# Mutating a minibinder against a helix-turn-helix protein

The target, a helix-turn-helix domain-containing protein from Eggerthellaceae: MITLDAYKTQLGLNILRHRERTGMSLREFGLMAGVHPNQVTRIEHGRANPSLQTLYRIADALGVDICDLLPKGEHSARRDSGQEPNPFHYFL

The starting binder, 88 residues long: SEFIGLLLSVARGAMRSQGKTEAEAEAFAEEMRPTVERVVAKAEKGATSGEEQEEAAEELNEVSKRLYRMAQAGASAEELKRFLESVA

All structures and binding outcomes described here were computed, and none was measured experimentally.

The site was a largely helical surface, with hydrophobic M24, L31 and M32 among charged neighbours. From binder helix 1, E2 formed a salt bridge with target R27, F3 rested on target L31, and L6 lay against target E28, L31 and M32. From binder helix 3, S64, K65 and Y68 gathered around target M32, K65 and R69 paired with target D60, and Q72 hydrogen-bonded to the backbone of target L62. Every mutation below was made in the binder.

## 1. V to I at position 10

Modelled in complex with the target, the V to I variant was seemingly a stronger binder than the starting design. In helix 1, valine had only grazed target M24, whereas isoleucine packed against it. The extra carbon probably buried more hydrophobic surface. This variant became the current lead.

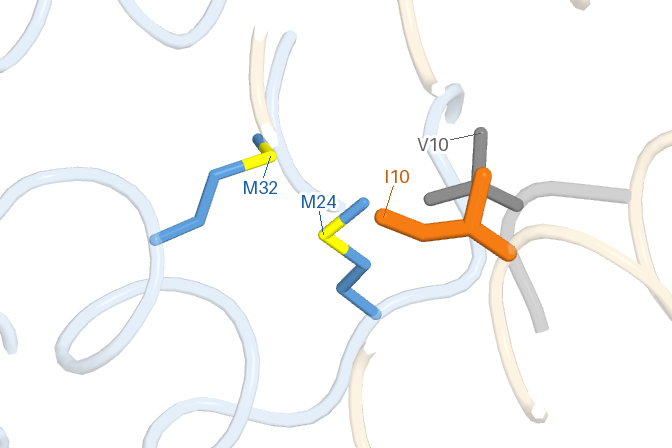
V to I at position 10, with the old side chain in gray, the new in orange, and target M24 and M32 in blue. The close-ups each come from a single predicted structure, whose polar contacts are dashed; the text counts only contacts that most of the models share.

## 2. L to I at position 6

Calculations indicated that L to I strongly disfavored complex formation. Leucine had reached from helix 1 to target E28, L31 and M32, but the variant could not be placed reliably. Isoleucine branches closer to the backbone, so shape may have mattered as well as hydrophobicity.

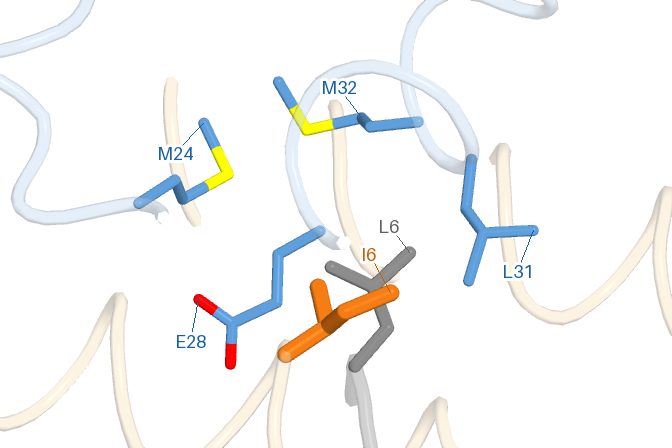
L to I at position 6, beside target M24, E28, L31 and M32.

## 3. K to A at position 45

The predicted interaction was essentially unaffected by K to A, which was not kept. Neither residue made lasting contact with the target from this loop.

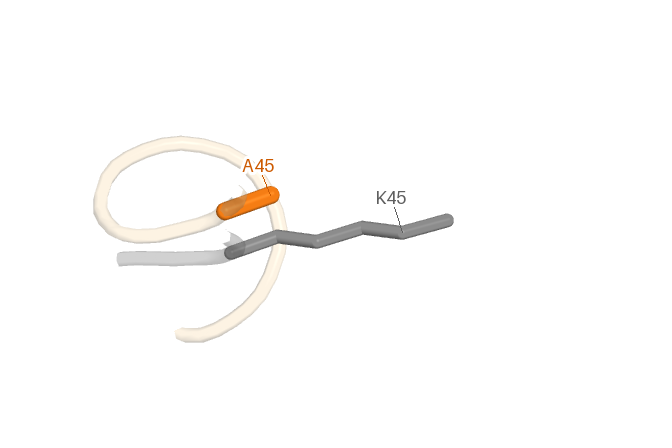
K to A at position 45, with no target residue nearby.

## 4. N to R at position 61

For the N to R variant, the interface was predicted to bind far better. Asparagine, in helix 3, had hydrogen-bonded to the backbone of target L31. Arginine preserved that bond and added packing against target M32 and G34, apparently because it combines a hydrogen-bonding tip with a long stem. This variant became the current lead.

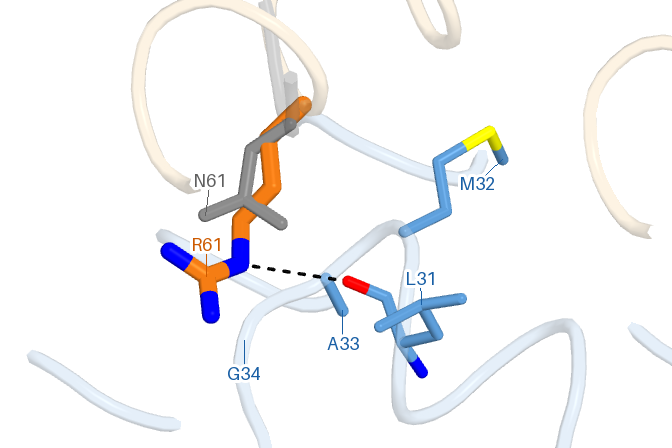
N to R at position 61, beside target L31, M32, A33 and G34.

## 5. I to L at position 10

The modelled I to L variant seemed no different as a binder. Leucine only brushed target M24 and M32, while binder R61 came near the like-charged target R57. Close packing on target M24 therefore seemed dispensable at this position. The current lead retained isoleucine.

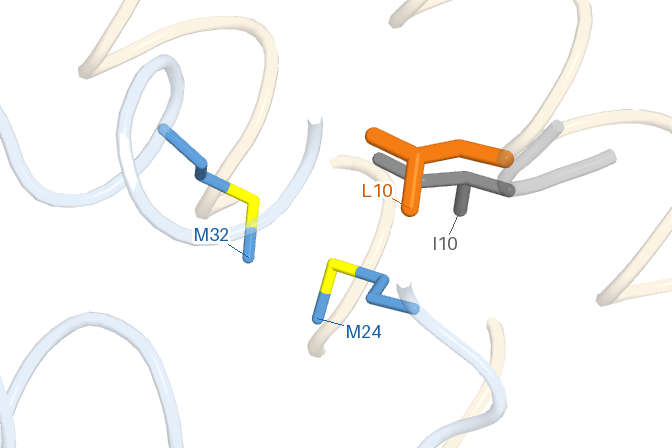
I to L at position 10, beside target M24 and M32.

## 6. F to L at position 3

Calculations indicated that F to L disfavored complex formation. Both helix 1 residues lay against target L31, but binder R61 exchanged its hydrogen bond to that residue's backbone for simple packing. The broad aromatic ring may have helped to align the interface, and it stayed in the current lead.

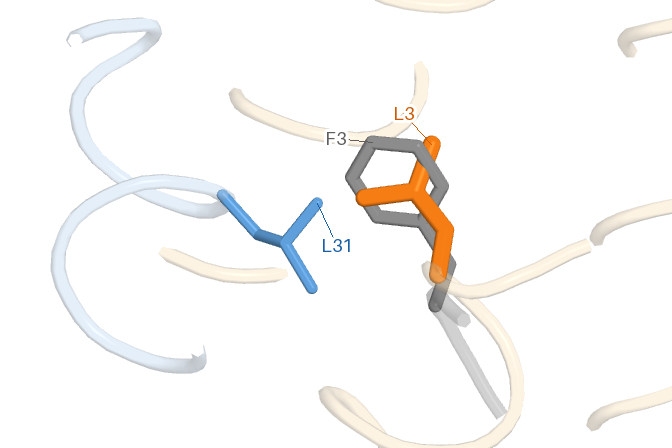
F to L at position 3, beside target L31.

## 7. R to I at position 61 and K to N at position 65

With R to I and K to N together, the predicted interaction suffered greatly, and no dependable binding arrangement emerged. The pair removed both the arginine that bonded to target L31 and the lysine that paired with target D60. Either helix 3 mutation could have contributed, and neither was kept.

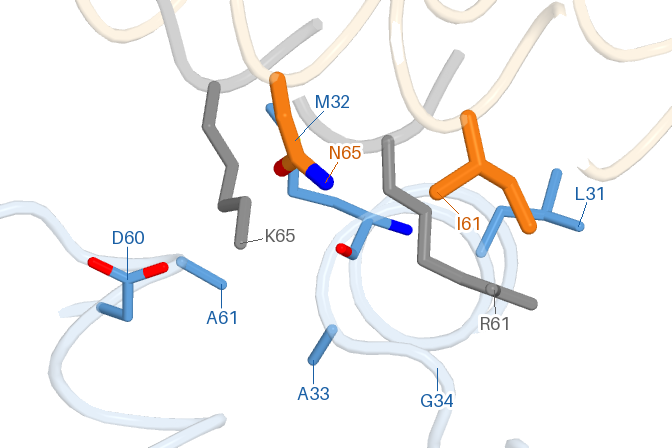
R to I at position 61 and K to N at position 65, beside target L31 to G34, D60 and A61.

## 8. S to L at position 64

For the S to L variant, the interface was predicted to bind worse. Leucine met target M32 as serine had, but along helix 3, binder K65 lost its packing on target A61, and binder Y68 left target M24. The added bulk may have displaced these neighbours, and the mutation was dropped.

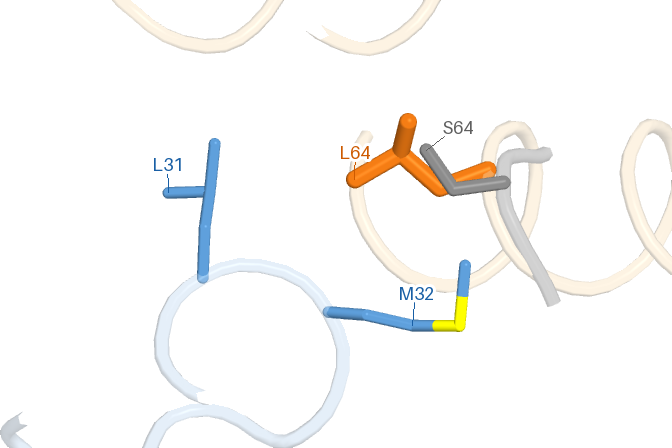
S to L at position 64, beside target L31 and M32.

## 9. R to L at position 61

The modelled R to L variant seemed a much weaker binder. Leucine, whose side chain cannot hydrogen-bond, merely skimmed target L31 and M32. Binder S64 and K65 also lost packing on target M32 and D60, respectively. New contacts between binder Y68 and target L62 apparently could not compensate, and arginine stayed.

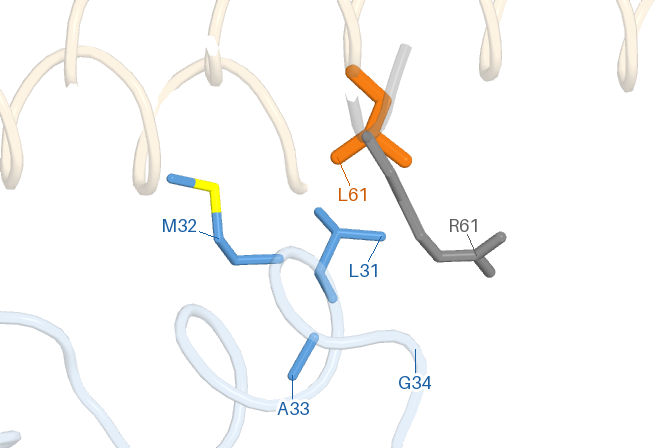
R to L at position 61, beside target L31 to G34.

## 10. S to Y at position 64

Calculations indicated that S to Y strongly disfavored complex formation. Serine had fitted against target M32, whereas this variant found no convincing placement. As with leucine, a shortage of room was a plausible cause.

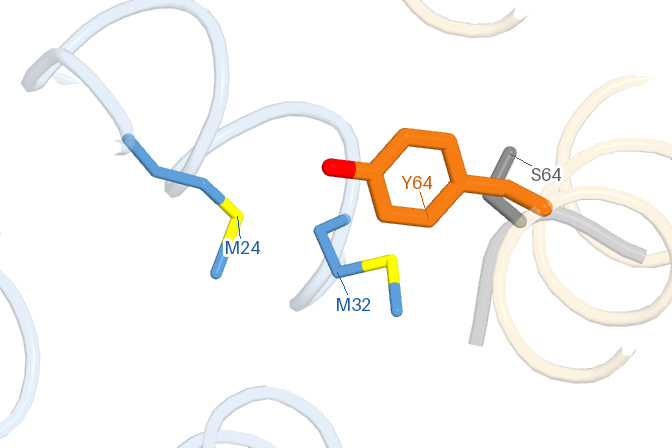
S to Y at position 64, beside target M24 and M32.

## 11. F to I at position 3 and R to W at position 61

The predicted interaction suffered severely when F to I accompanied R to W. The binder sat differently: position 3 shifted from target L31 to R27, and the tryptophan lay against target G30, L31, H36 and P37 without arginine's hydrogen bond. The two effects could not be separated, and the current lead stood.

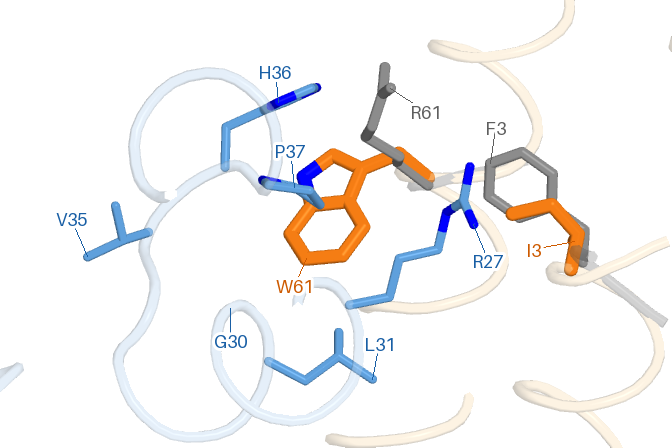
F to I at position 3 and R to W at position 61, with the binders superimposed beside target R27, G30, L31, H36 and P37.

## 12. L to Y at position 6

For the L to Y variant, the interface was predicted to bind far worse, and its geometry was uncertain. Together with the isoleucine result, this suggested that the surface formed by target E28, L31 and M32 closely matched leucine, which was retained.

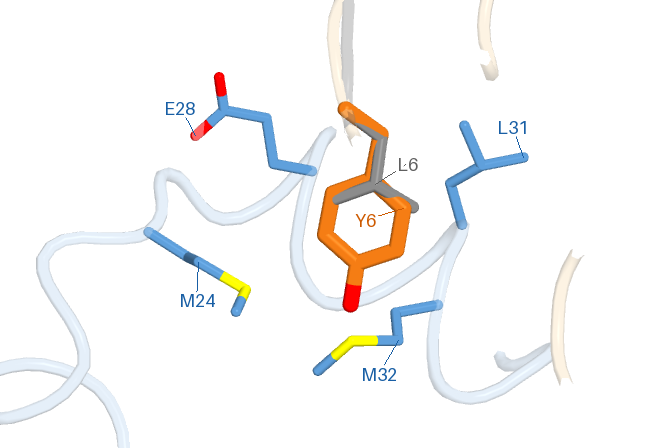
L to Y at position 6, overlaid on the earlier complex beside target M24, E28, L31 and M32.

## 13. K to R at position 65

The modelled K to R variant appeared to be a much weaker binder. Yet arginine kept lysine's packing on target M32, D60 and A61 and its salt bridge, and added a hydrogen bond to the backbone of target M32. The contacts did not explain the result. Lysine stayed.

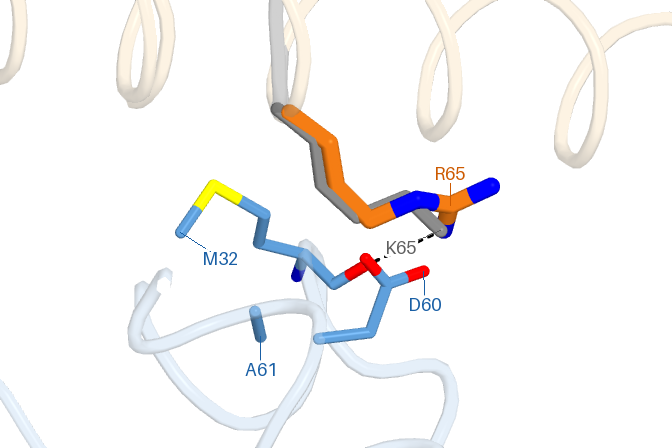
K to R at position 65, beside target M32, D60 and A61.

## 14. M to Q at position 32 and A to Q at position 71

Calculations indicated that M to Q with A to Q was roughly neutral toward complex formation. The binder's own position 32, in helix 2, and position 71, in helix 3, had no persistent target contact before or after. The current lead was unchanged.

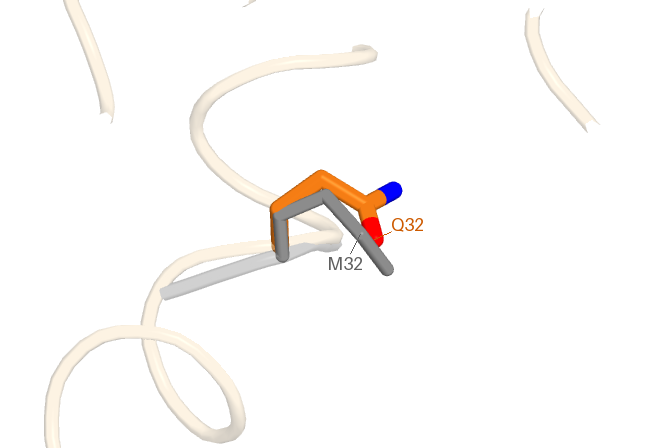
M to Q at binder position 32, with no target residue nearby.

## 15. S to N at position 64

The predicted interaction suffered greatly with S to N, which was discarded. Asparagine scarcely met target M32, and binder Y68 again lost target M24. A larger, polar side chain probably fitted poorly beside these methionines.

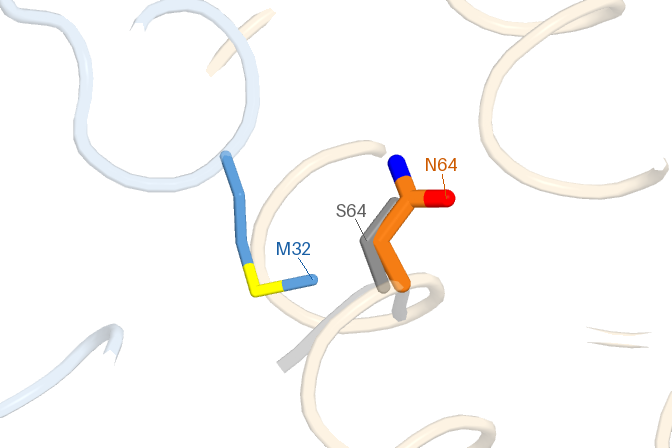
S to N at position 64, beside target M32.

## 16. E to K at position 58

For the E to K variant, the interface was predicted to bind about as well as before. Glutamate, in helix 3, had made only glancing contact with target R57, and lysine made no stable contact. The position seemed too peripheral for charge reversal to matter, and glutamate remained.

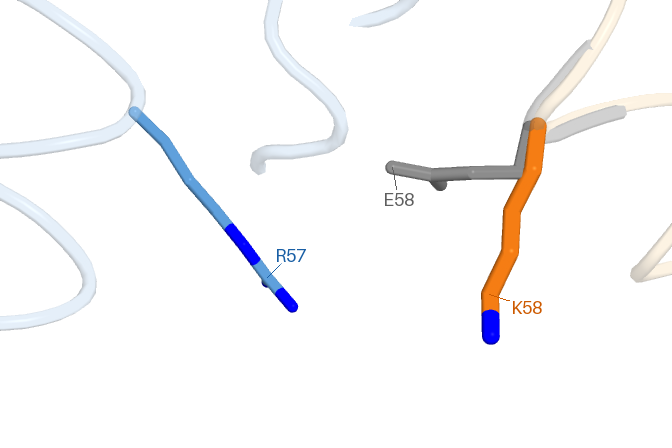
E to K at position 58, beside target R57.

## 17. R to M at position 61

The modelled R to M variant seemed a far weaker binder and had no well-defined placement. Methionine is long and flexible but cannot donate arginine's hydrogen bond to target L31, so reach alone appeared insufficient. Arginine was retained.

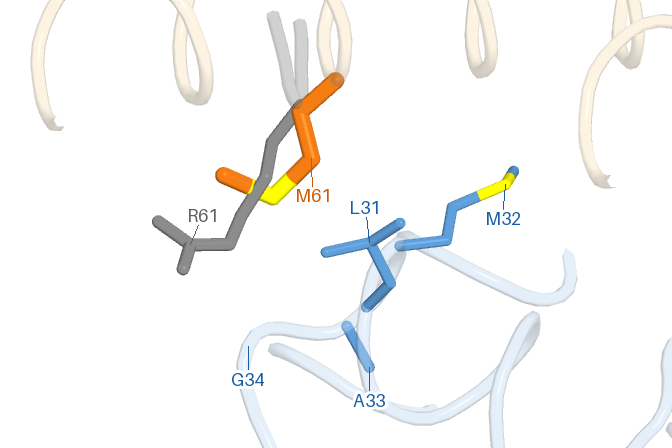
R to M at position 61, beside target L31 to G34.

## 18. I to L at position 10 and M to L at position 15

Calculations indicated that I to L with M to L was about neutral toward complex formation. Position 10 traded packing on target M24 for target M32, perhaps an even exchange, while position 15, also in helix 1, remained outside the interface. Neither mutation was kept.

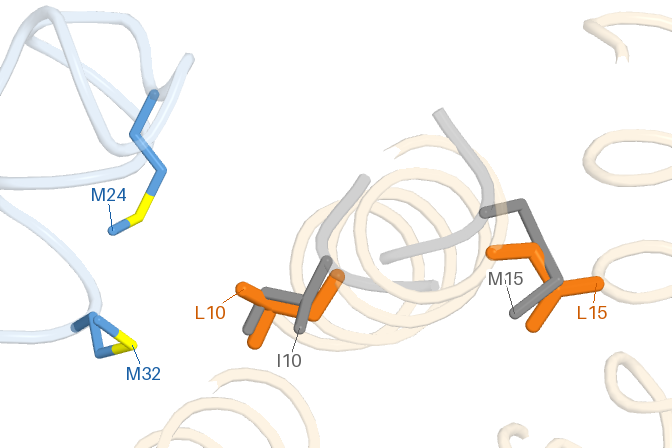
I to L at position 10 and M to L at position 15, with target M24 and M32.

## 19. G to L at position 13 and M to Q at position 32

The predicted interaction benefited from G to L combined with M to Q. Glycine, in helix 1, had made no lasting contact, whereas leucine covered target G23 and M24. Binder position 32 remained outside the interface, and its mutation had been part of a neutral pair in variant 14. Leucine's hydrophobic packing was thus the likelier cause, although it was never tested alone. Both mutations entered the current lead.

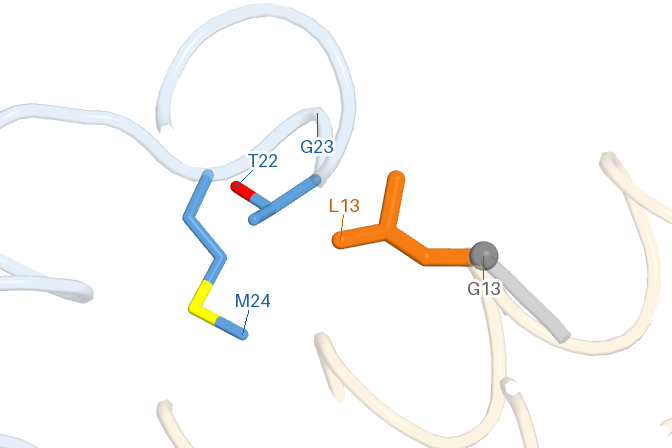
G to L at position 13, beside target T22, G23 and M24.

## The final design and what the target wants

The best design overall was variant 19: SEFIGLLLSIARLAMRSQGKTEAEAEAFAEEQRPTVERVVAKAEKGATSGEEQEEAAEELREVSKRLYRMAQAGASAEELKRFLESVA

It carried V to I at position 10, G to L at position 13, M to Q at position 32 and N to R at position 61. Its interface was modelled with confidence, and it was predicted to bind far better than the starting design.

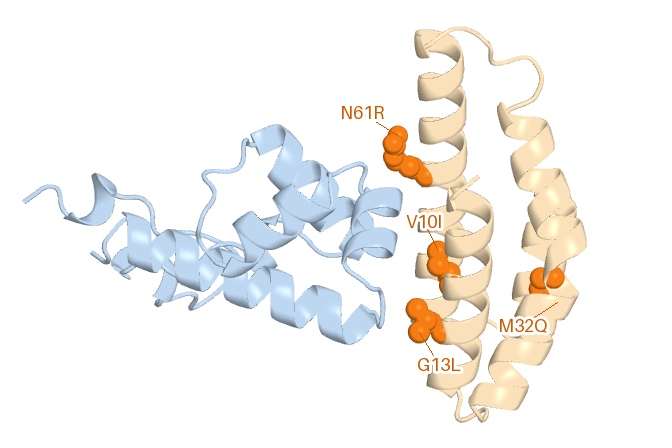
The final complex, with the target in pale blue, the binder in pale orange and the mutated side chains as orange spheres.

On binder helix 1, the predictions favored hydrophobic cover for target M24, L31 and M32: phenylalanine at position 3, leucine at 6, isoleucine or leucine at 10, and probably leucine at 13.

On helix 3, they favored arginine at 61 for backbone hydrogen bonding plus packing, a small serine at 64, and lysine at 65 opposite target D60. Binder E2, Y68 and Q72 also contacted the target but were never varied.

The predictions disfavored hydrophobic replacements at 61, larger residues at 64, tyrosine at 6, and even the conservative substitutions tried at 3, 6 and 65. Mutations away from the interface made little predicted difference.